# Side-chain changes in a minibinder against a DUF1851 protein

The target is a DUF1851 domain-containing protein from Bacillota.

Target sequence: MIEDFKTIKEVDKETIEKYRGKLPDEYLDIWQEHGYCTFYGGYLKIIDPEEYQELLEKSYYLGNSSIPIMATAFGDILTWEDNKYVGIVMYRYGEDDNIESGFKYLMMDIEYGELDEEYLSIEQYNAAVKKYGELGYDECFGYVPLLALGGKESVDNLKKVKMKEHIELICNMVGGI

Starting minibinder: MKFSNISVSSGSRKELFEILELATENFIEVVKQFGESDPEHVAAVKKIFLALVKALLKALEDD

Folding the sequences together gives this model.
Amino acid sequence: MIEDFKTIKEVDKETIEKYRGKLPDEYLDIWQEHGYCTFYGGYLKIIDPEEYQELLEKSYYLGNSSIPIMATAFGDILTWEDNKYVGIVMYRYGEDDNIESGFKYLMMDIEYGELDEEYLSIEQYNAAVKKYGELGYDECFGYVPLLALGGKESVDNLKKVKMKEHIELICNMVGGI
Amino acid sequence: MKFSNISVSSGSRKELFEILELATENFIEVVKQFGESDPEHVAAVKKIFLALVKALLKALEDD
């Protein structure tokens, strides 16, 4: 059971009702109960789709049919696809994948650590937090230089950066997905 | 995403400077790590970096 939600800001009722039928009820329950928030040791963020939608549409080939729902500590964006699937857009790697069928199963996968090594890089996150401190809600760990520009995938090359601006940098220097 | 079409509002000027700082840091590190070993890579990244800086400066001027 995930019990470490930390509310950053409430989601107003108009926004919750706007997304009724477009996002899973389980996701909207998190909005109602915890708002825009962090959880999973600060690794995962429940985000405002309105803040990320334009970026997703310009950077991701399925972006016009996807709703951005969560972000990782490395600036990956999880998406809600076809009102059924959870995708992940990993700007750091220039890759996307379909990781689960159903939001509740995504949350079960997270609870049991099923995604930690394949998608989340949890060991590197833990080392980065130990070395650089915890992330703010609007931050992620970004590689400098970017992996696509020849940077090494190591904790020593990580920096706390503003997440949205870092994603925009990647897209403008390396391209979208 | 193209920065040349960005409409600047309150708060977005700070965001544009953040992106400029990150772009500069990235290019500096590319020069430091590849400047002697792979000058063609540095030249390719320089072209991308300068195009991005130009777009960011234009967005800031239109503020």

All structures and binding effects described here are computed predictions rather than measurements.

## Round 1: L22Q

The starting design is the first template, the best design so far on which changes are made. L22Q puts an amide on the binder's first helix, where leucine lies against target V161, E165 and H166. Predicted binding is weaker, so the template stays. No reliable pose emerges; in this setting, glutamine may not repay the cost of burying its polar tip.

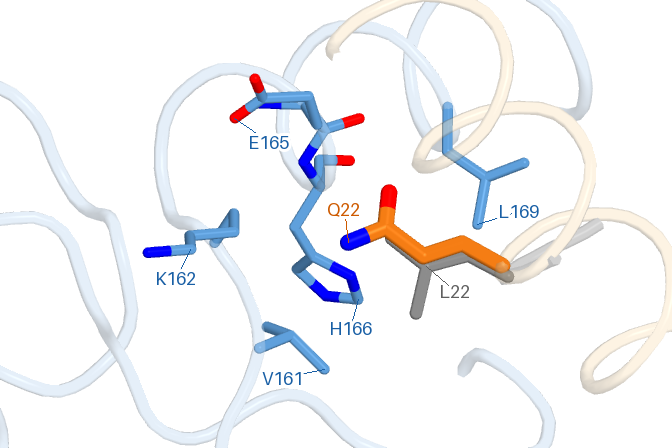
L22Q is overlaid on the template's pose, with the old side chain gray, the new one orange, and target residues including V161, E165 and H166 blue. The close-ups each come from a single predicted structure, whose polar contacts are dashed; a bond that most other predictions lack is treated as absent in the text.

## Round 2: F34V

F34V shrinks a first-helix residue that rests on target loop residue G150. Predicted binding is essentially unchanged, and phenylalanine stays. Valine only grazes target L149 and G150, while binder S7 and S9 gain hydrogen bonds to target N172 and E168, respectively. The ring may contribute little, or these bonds may offset its loss.

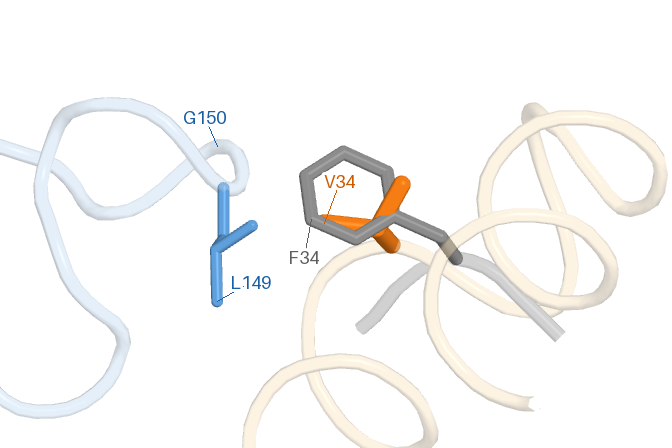
F34V is shown beside target L149 and G150.

## Round 3: E29L

Binder E29, on the first helix, leans on target loop residues V144 and P145. Changing it to leucine is expected to hurt and is not kept. The binder adopts a different pose, with leucine touching only P145. Greater hydrophobicity alone apparently does not improve the fit against this loop.

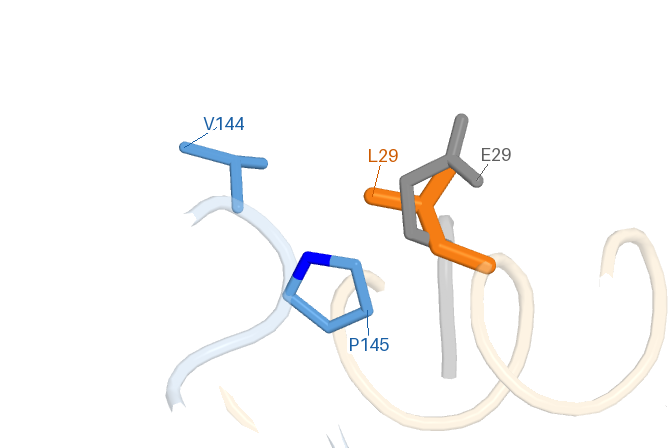
E29L appears with target V144 and P145.

## Round 4: L22F

L22F places an aromatic ring where the binder's leucine meets target V161, E165 and H166. Predicted binding is much weaker, and the change is dropped. The complex cannot be modelled with confidence, plausibly because the broad, rigid ring crowds this site.

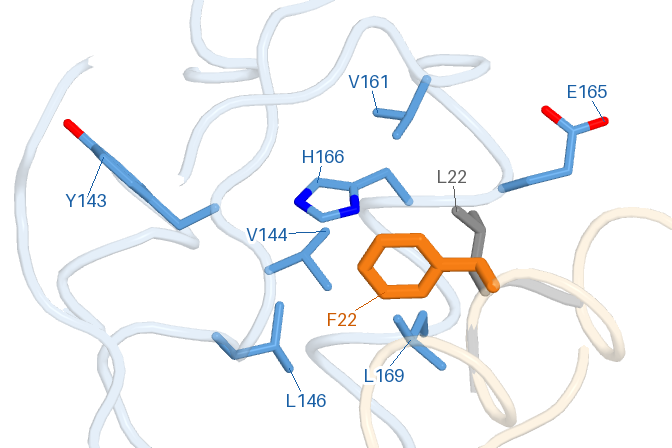
L22F is overlaid on the template's pose near target Y143, V161, H166 and L169.

## Round 5: A23L

A23L enlarges a first-helix alanine that just brushes target L169. This change is expected to hurt badly, so alanine remains. No dependable pose is found. The helix probably passes too close to neighbouring residues to accommodate leucine.

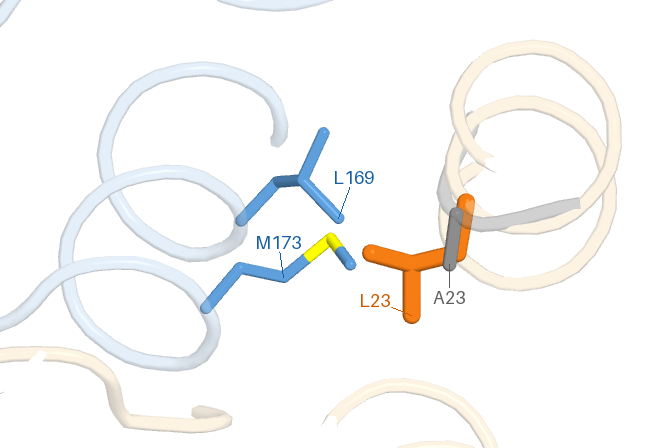
A23L is placed on the template's pose beside target L169 and M173.

## Round 6: F3V

F3V alters the binder's N-terminal loop, where phenylalanine has no lasting contact with the target. Predicted binding is stronger, and this variant becomes the template. Valine makes no lasting contact either. Binder S9 gains a hydrogen bond to target E168, but that bond also appears with F34V without a net benefit, so the contacts do not clearly explain the gain.

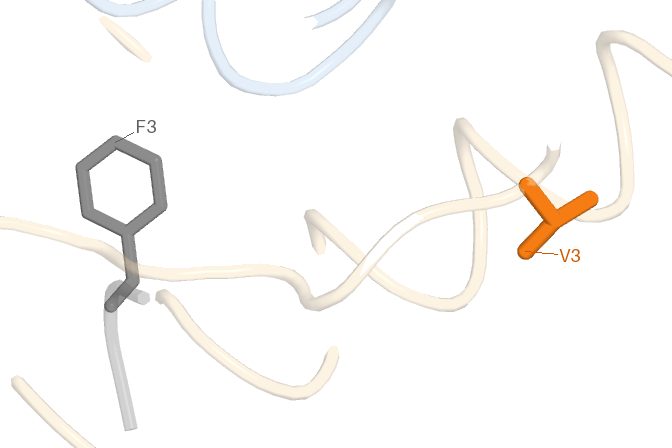
F3V is shown with the earlier binder overlaid on the new pose and no target residue close enough to draw.

## Round 7: S9E

Binder loop residue S9 hydrogen-bonds to target K58 and E168, and S9E gives it a longer, acidic side chain. The change is expected to make little difference and is not adopted. Glutamate finds no consistent partner, which suggests that the serine's bonds add little, as is common for bonds competing with water.

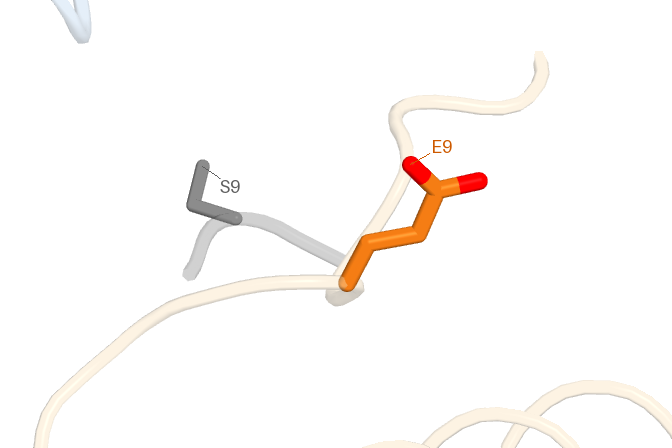
S9E is shown with the earlier binder overlaid on the new pose and no target residue within drawing range.

## Round 8: E15D and H41N

E15D shortens a first-helix residue that lies against target E165 despite their shared negative charge. H41N replaces a second-helix histidine that rests on target L149 and hydrogen-bonds to its backbone. Together they weaken predicted binding, and neither is kept. D15 retains the repulsion but loses the packing, while N41 loses the hydrogen bond and scarcely reaches L149. Either change could be responsible.

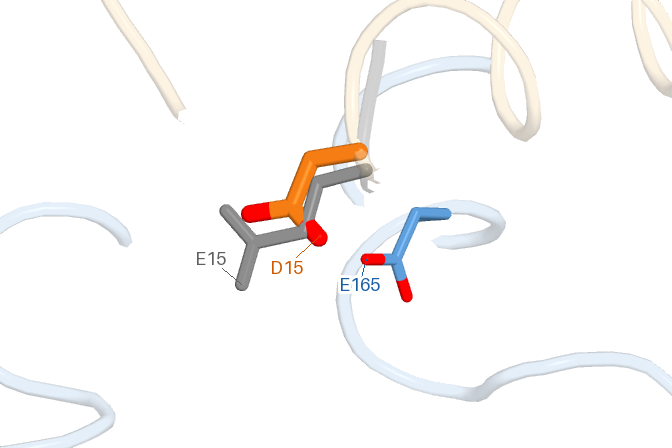
E15D is drawn next to target E165.

## Round 9: E18K

E18K reverses the charge of a first-helix residue lying across target K162 and E165. Predicted binding stays about level, and the template keeps glutamate. Lysine touches the same pair. With one neighbour of each sign, either charge may meet a similar balance of attraction and repulsion. A new contact between binder M1 and target L149 brings no evident advantage.

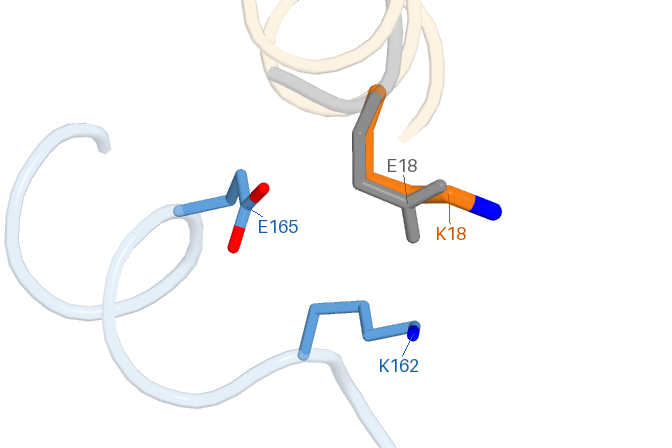
E18K appears with target K162 and E165.

## Round 10: N26V and E29Y

N26V removes a first-helix amide that hydrogen-bonds to the backbone of target L146, while E29Y puts a ring where glutamate meets target V144 and P145. The pair is expected to hurt severely and is discarded. No trustworthy pose results. Valine's side chain cannot make the hydrogen bond and tyrosine may crowd the loop, but their effects cannot be separated.

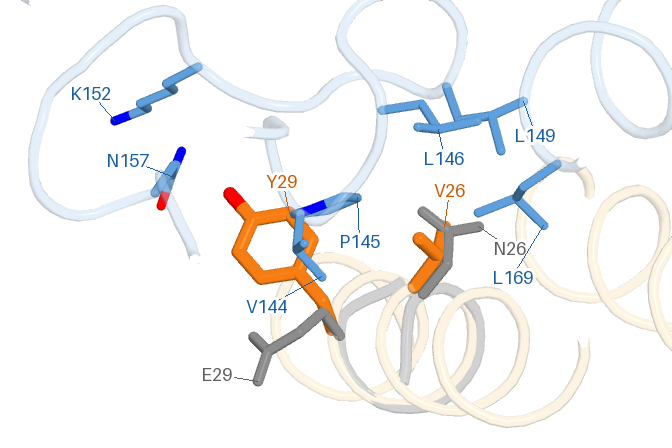
N26V and E29Y are overlaid on the template's pose near target V144, P145 and L146.

## Round 11: E15R

E15R puts a positive charge where the binder's glutamate presses against the likewise negative target E165. The change is expected to help, and it joins F3V in the template. Arginine preserves the packing and forms salt bridges with target E165 and E168, although binder E29 loses touch with target V144. Turning repulsion into attraction is the likely reason: the two acids sit about a helical turn apart, within reach of one long, basic side chain.

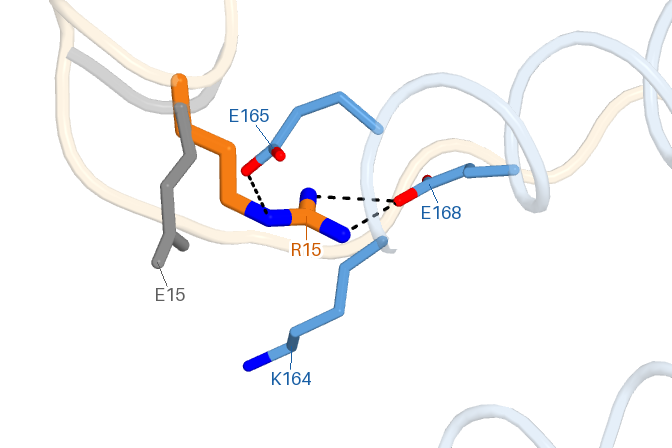
E15R is shown with target K164, E165 and E168.

## Round 12: S7T

S7T adds a methyl group to a binder loop residue whose backbone hydrogen-bonds to target N172. Predicted binding hardly moves, so serine stays. Threonine makes the same bond, presumably because a main-chain interaction depends little on this side-chain difference.

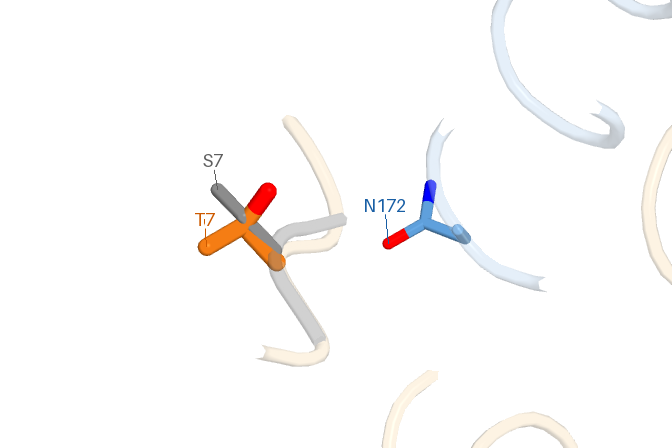
S7T is drawn beside target N172.

## Round 13: E29D

E29D shortens the binder glutamate that now touches only target P145. Predicted binding is weaker, and the change is set aside. Aspartate still touches P145, so the contacts leave the loss unexplained. Since leucine also fares worse, glutamate's combination of length and polarity may matter.

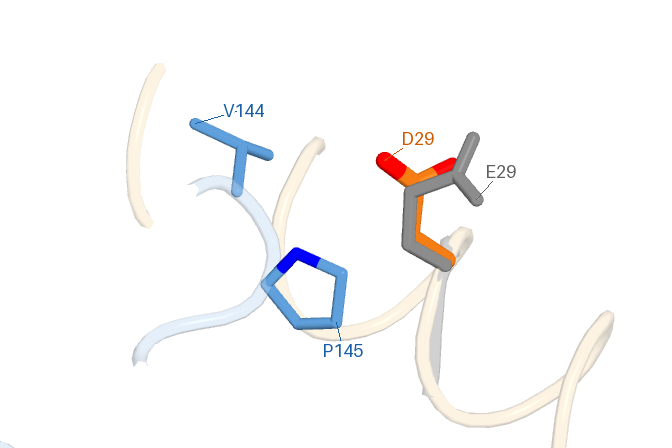
E29D appears with target V144 and P145.

## Round 14: S9E

S9E is now made on the template carrying R15, where the serine hydrogen-bonds to target K58 and E168 and also engages E168 through its backbone. The expected effect is negligible, and serine is retained. Glutamate gives up these bonds and sits near the like-charged target E54. This tolerance again suggests that the position contributes little.

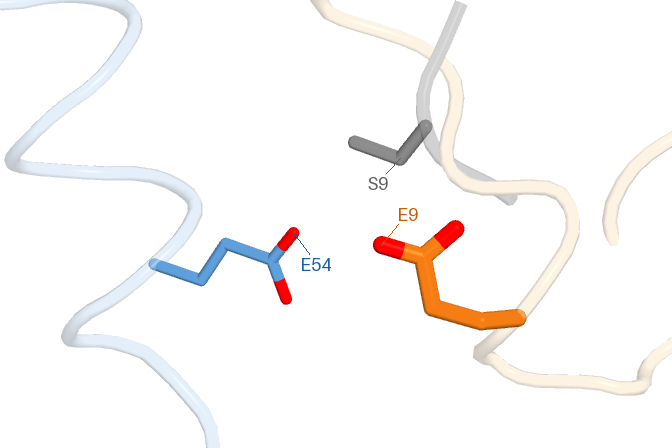
S9E is shown near target E54, with the earlier binder overlaid on the new pose.

## Round 15: I6G

I6G removes a binder loop side chain that only skims target N172. Predicted binding is about the same, leaving the template as it is. Glycine has no persistent target contact, and the isoleucine's light touch seems dispensable.

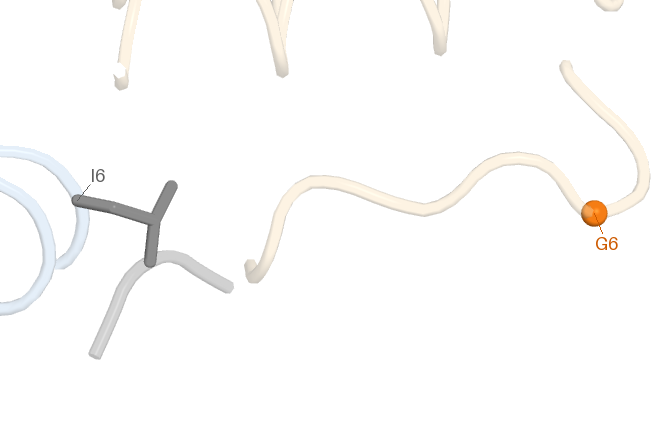
I6G is shown with the earlier binder overlaid on the new pose and no target residue near enough to draw.

## Round 16: A23P and F34K

A23P replaces the binder alanine lightly touching target L169 and M173, and F34K replaces the ring resting on target G150. Predicted binding is far weaker, so neither carries forward. There is no convincing pose to inspect. Proline lacks a backbone amide hydrogen and may distort the first helix, though lysine could also contribute to the loss.

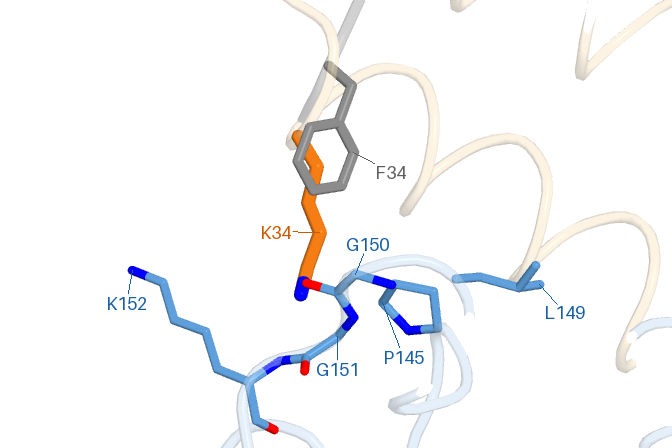
F34K is overlaid on the template's pose near target L149, G150 and K152.

## Round 17: L22Q and N26Q

Two glutamines enter the first helix a turn apart. L22Q replaces the leucine against target V161, E165 and H166, and N26Q lengthens the residue bonded to the backbone of target L146. Predicted binding is stronger, and both changes enter the template.

Binder Q22 nestles against target V161, H166 and L169, hydrogen-bonding to H166 and the backbone of K162. Binder Q26 bonds to the backbones of target Y143 and L146 and fits among V144, P145, L146, L169 and M173. Binder E29 also regains its contact with target V144.

Both amides find polar partners, which probably offsets the cost of burial. Because L22Q alone is expected to hurt the starting design, its effect may depend on Q26 or the intervening changes, or Q26 may simply outweigh it. No variant isolates N26Q.

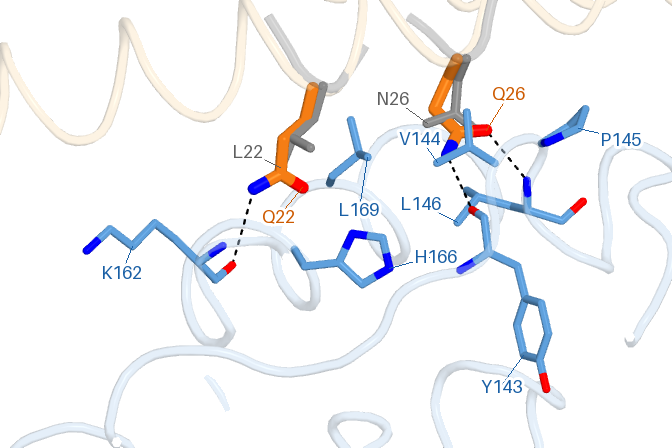
L22Q and N26Q are shown among target Y143, P145, L146, K162, H166 and L169.

## Round 18: Q22K

Q22K places a charge where the binder's glutamine touches target V161 and L169 and hydrogen-bonds to H166 and the K162 backbone. The change is expected to hurt greatly, so glutamine stays. No reliable complex is predicted. Lysine cannot both donate and accept hydrogen bonds as an amide does, and its charge is probably costly to bury here.

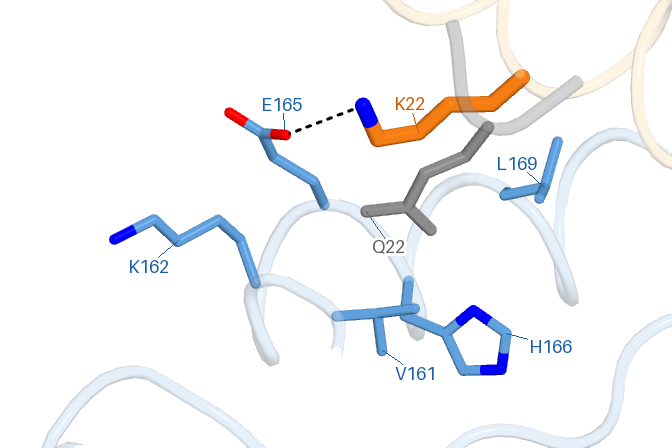
Q22K is overlaid on the template's pose near target V161, K162, H166 and L169.

## The design with F3V, E15R, L22Q and N26Q

The best design overall is the round 17 variant, whose predicted binding is much stronger than the start's and whose interface is modelled with confidence.

Final sequence: MKVSNISVSSGSRKRLFEILEQATEQFIEVVKQFGESDPEHVAAVKKIFLALVKALLKALEDD

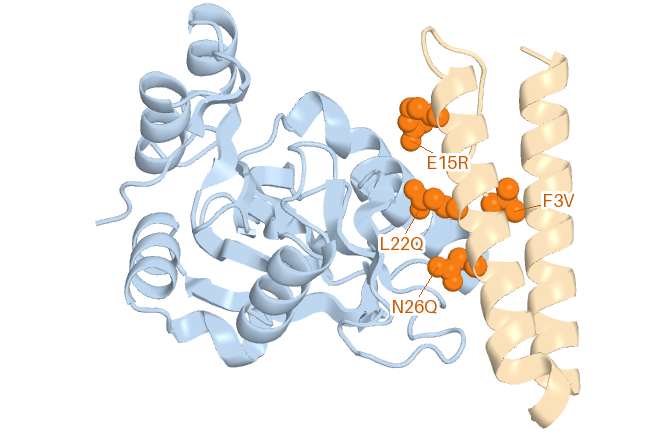
The whole complex shows the target in pale blue and the binder in pale orange, with the F3V, E15R, L22Q and N26Q side chains as orange spheres.

## What this target wants from a binder

The predictions favor an interface carried mainly by the binder's first helix. Position 15 suits a long, positive side chain that reaches target E165 and E168. Positions 22 and 26 do best as a pair of glutamines, combining close packing with hydrogen bonds to the target backbone. Alanine is preferred at 23 and glutamate at 29.

In the model, binder I19 adds packing on target E165 and E168, and binder E25 forms a salt bridge with target K159. On the second helix, H41 and V45 cover target L149, while I48 and L52 meet target M173; none of these supporting positions is varied alone. Binder positions 6, 7, 9 and 18 tolerate the changes tried, 34 accepts valine, and valine is favored at 3 for unclear reasons.

The predictions argue against an acid at binder position 15, phenylalanine or lysine at 22, bulk at 23, and leucine or aspartate at 29. They also suggest caution with Q22 in the absence of Q26 and, from paired changes only, with proline in the first helix or loss of the hydrogen bonds made by positions 26 and 41.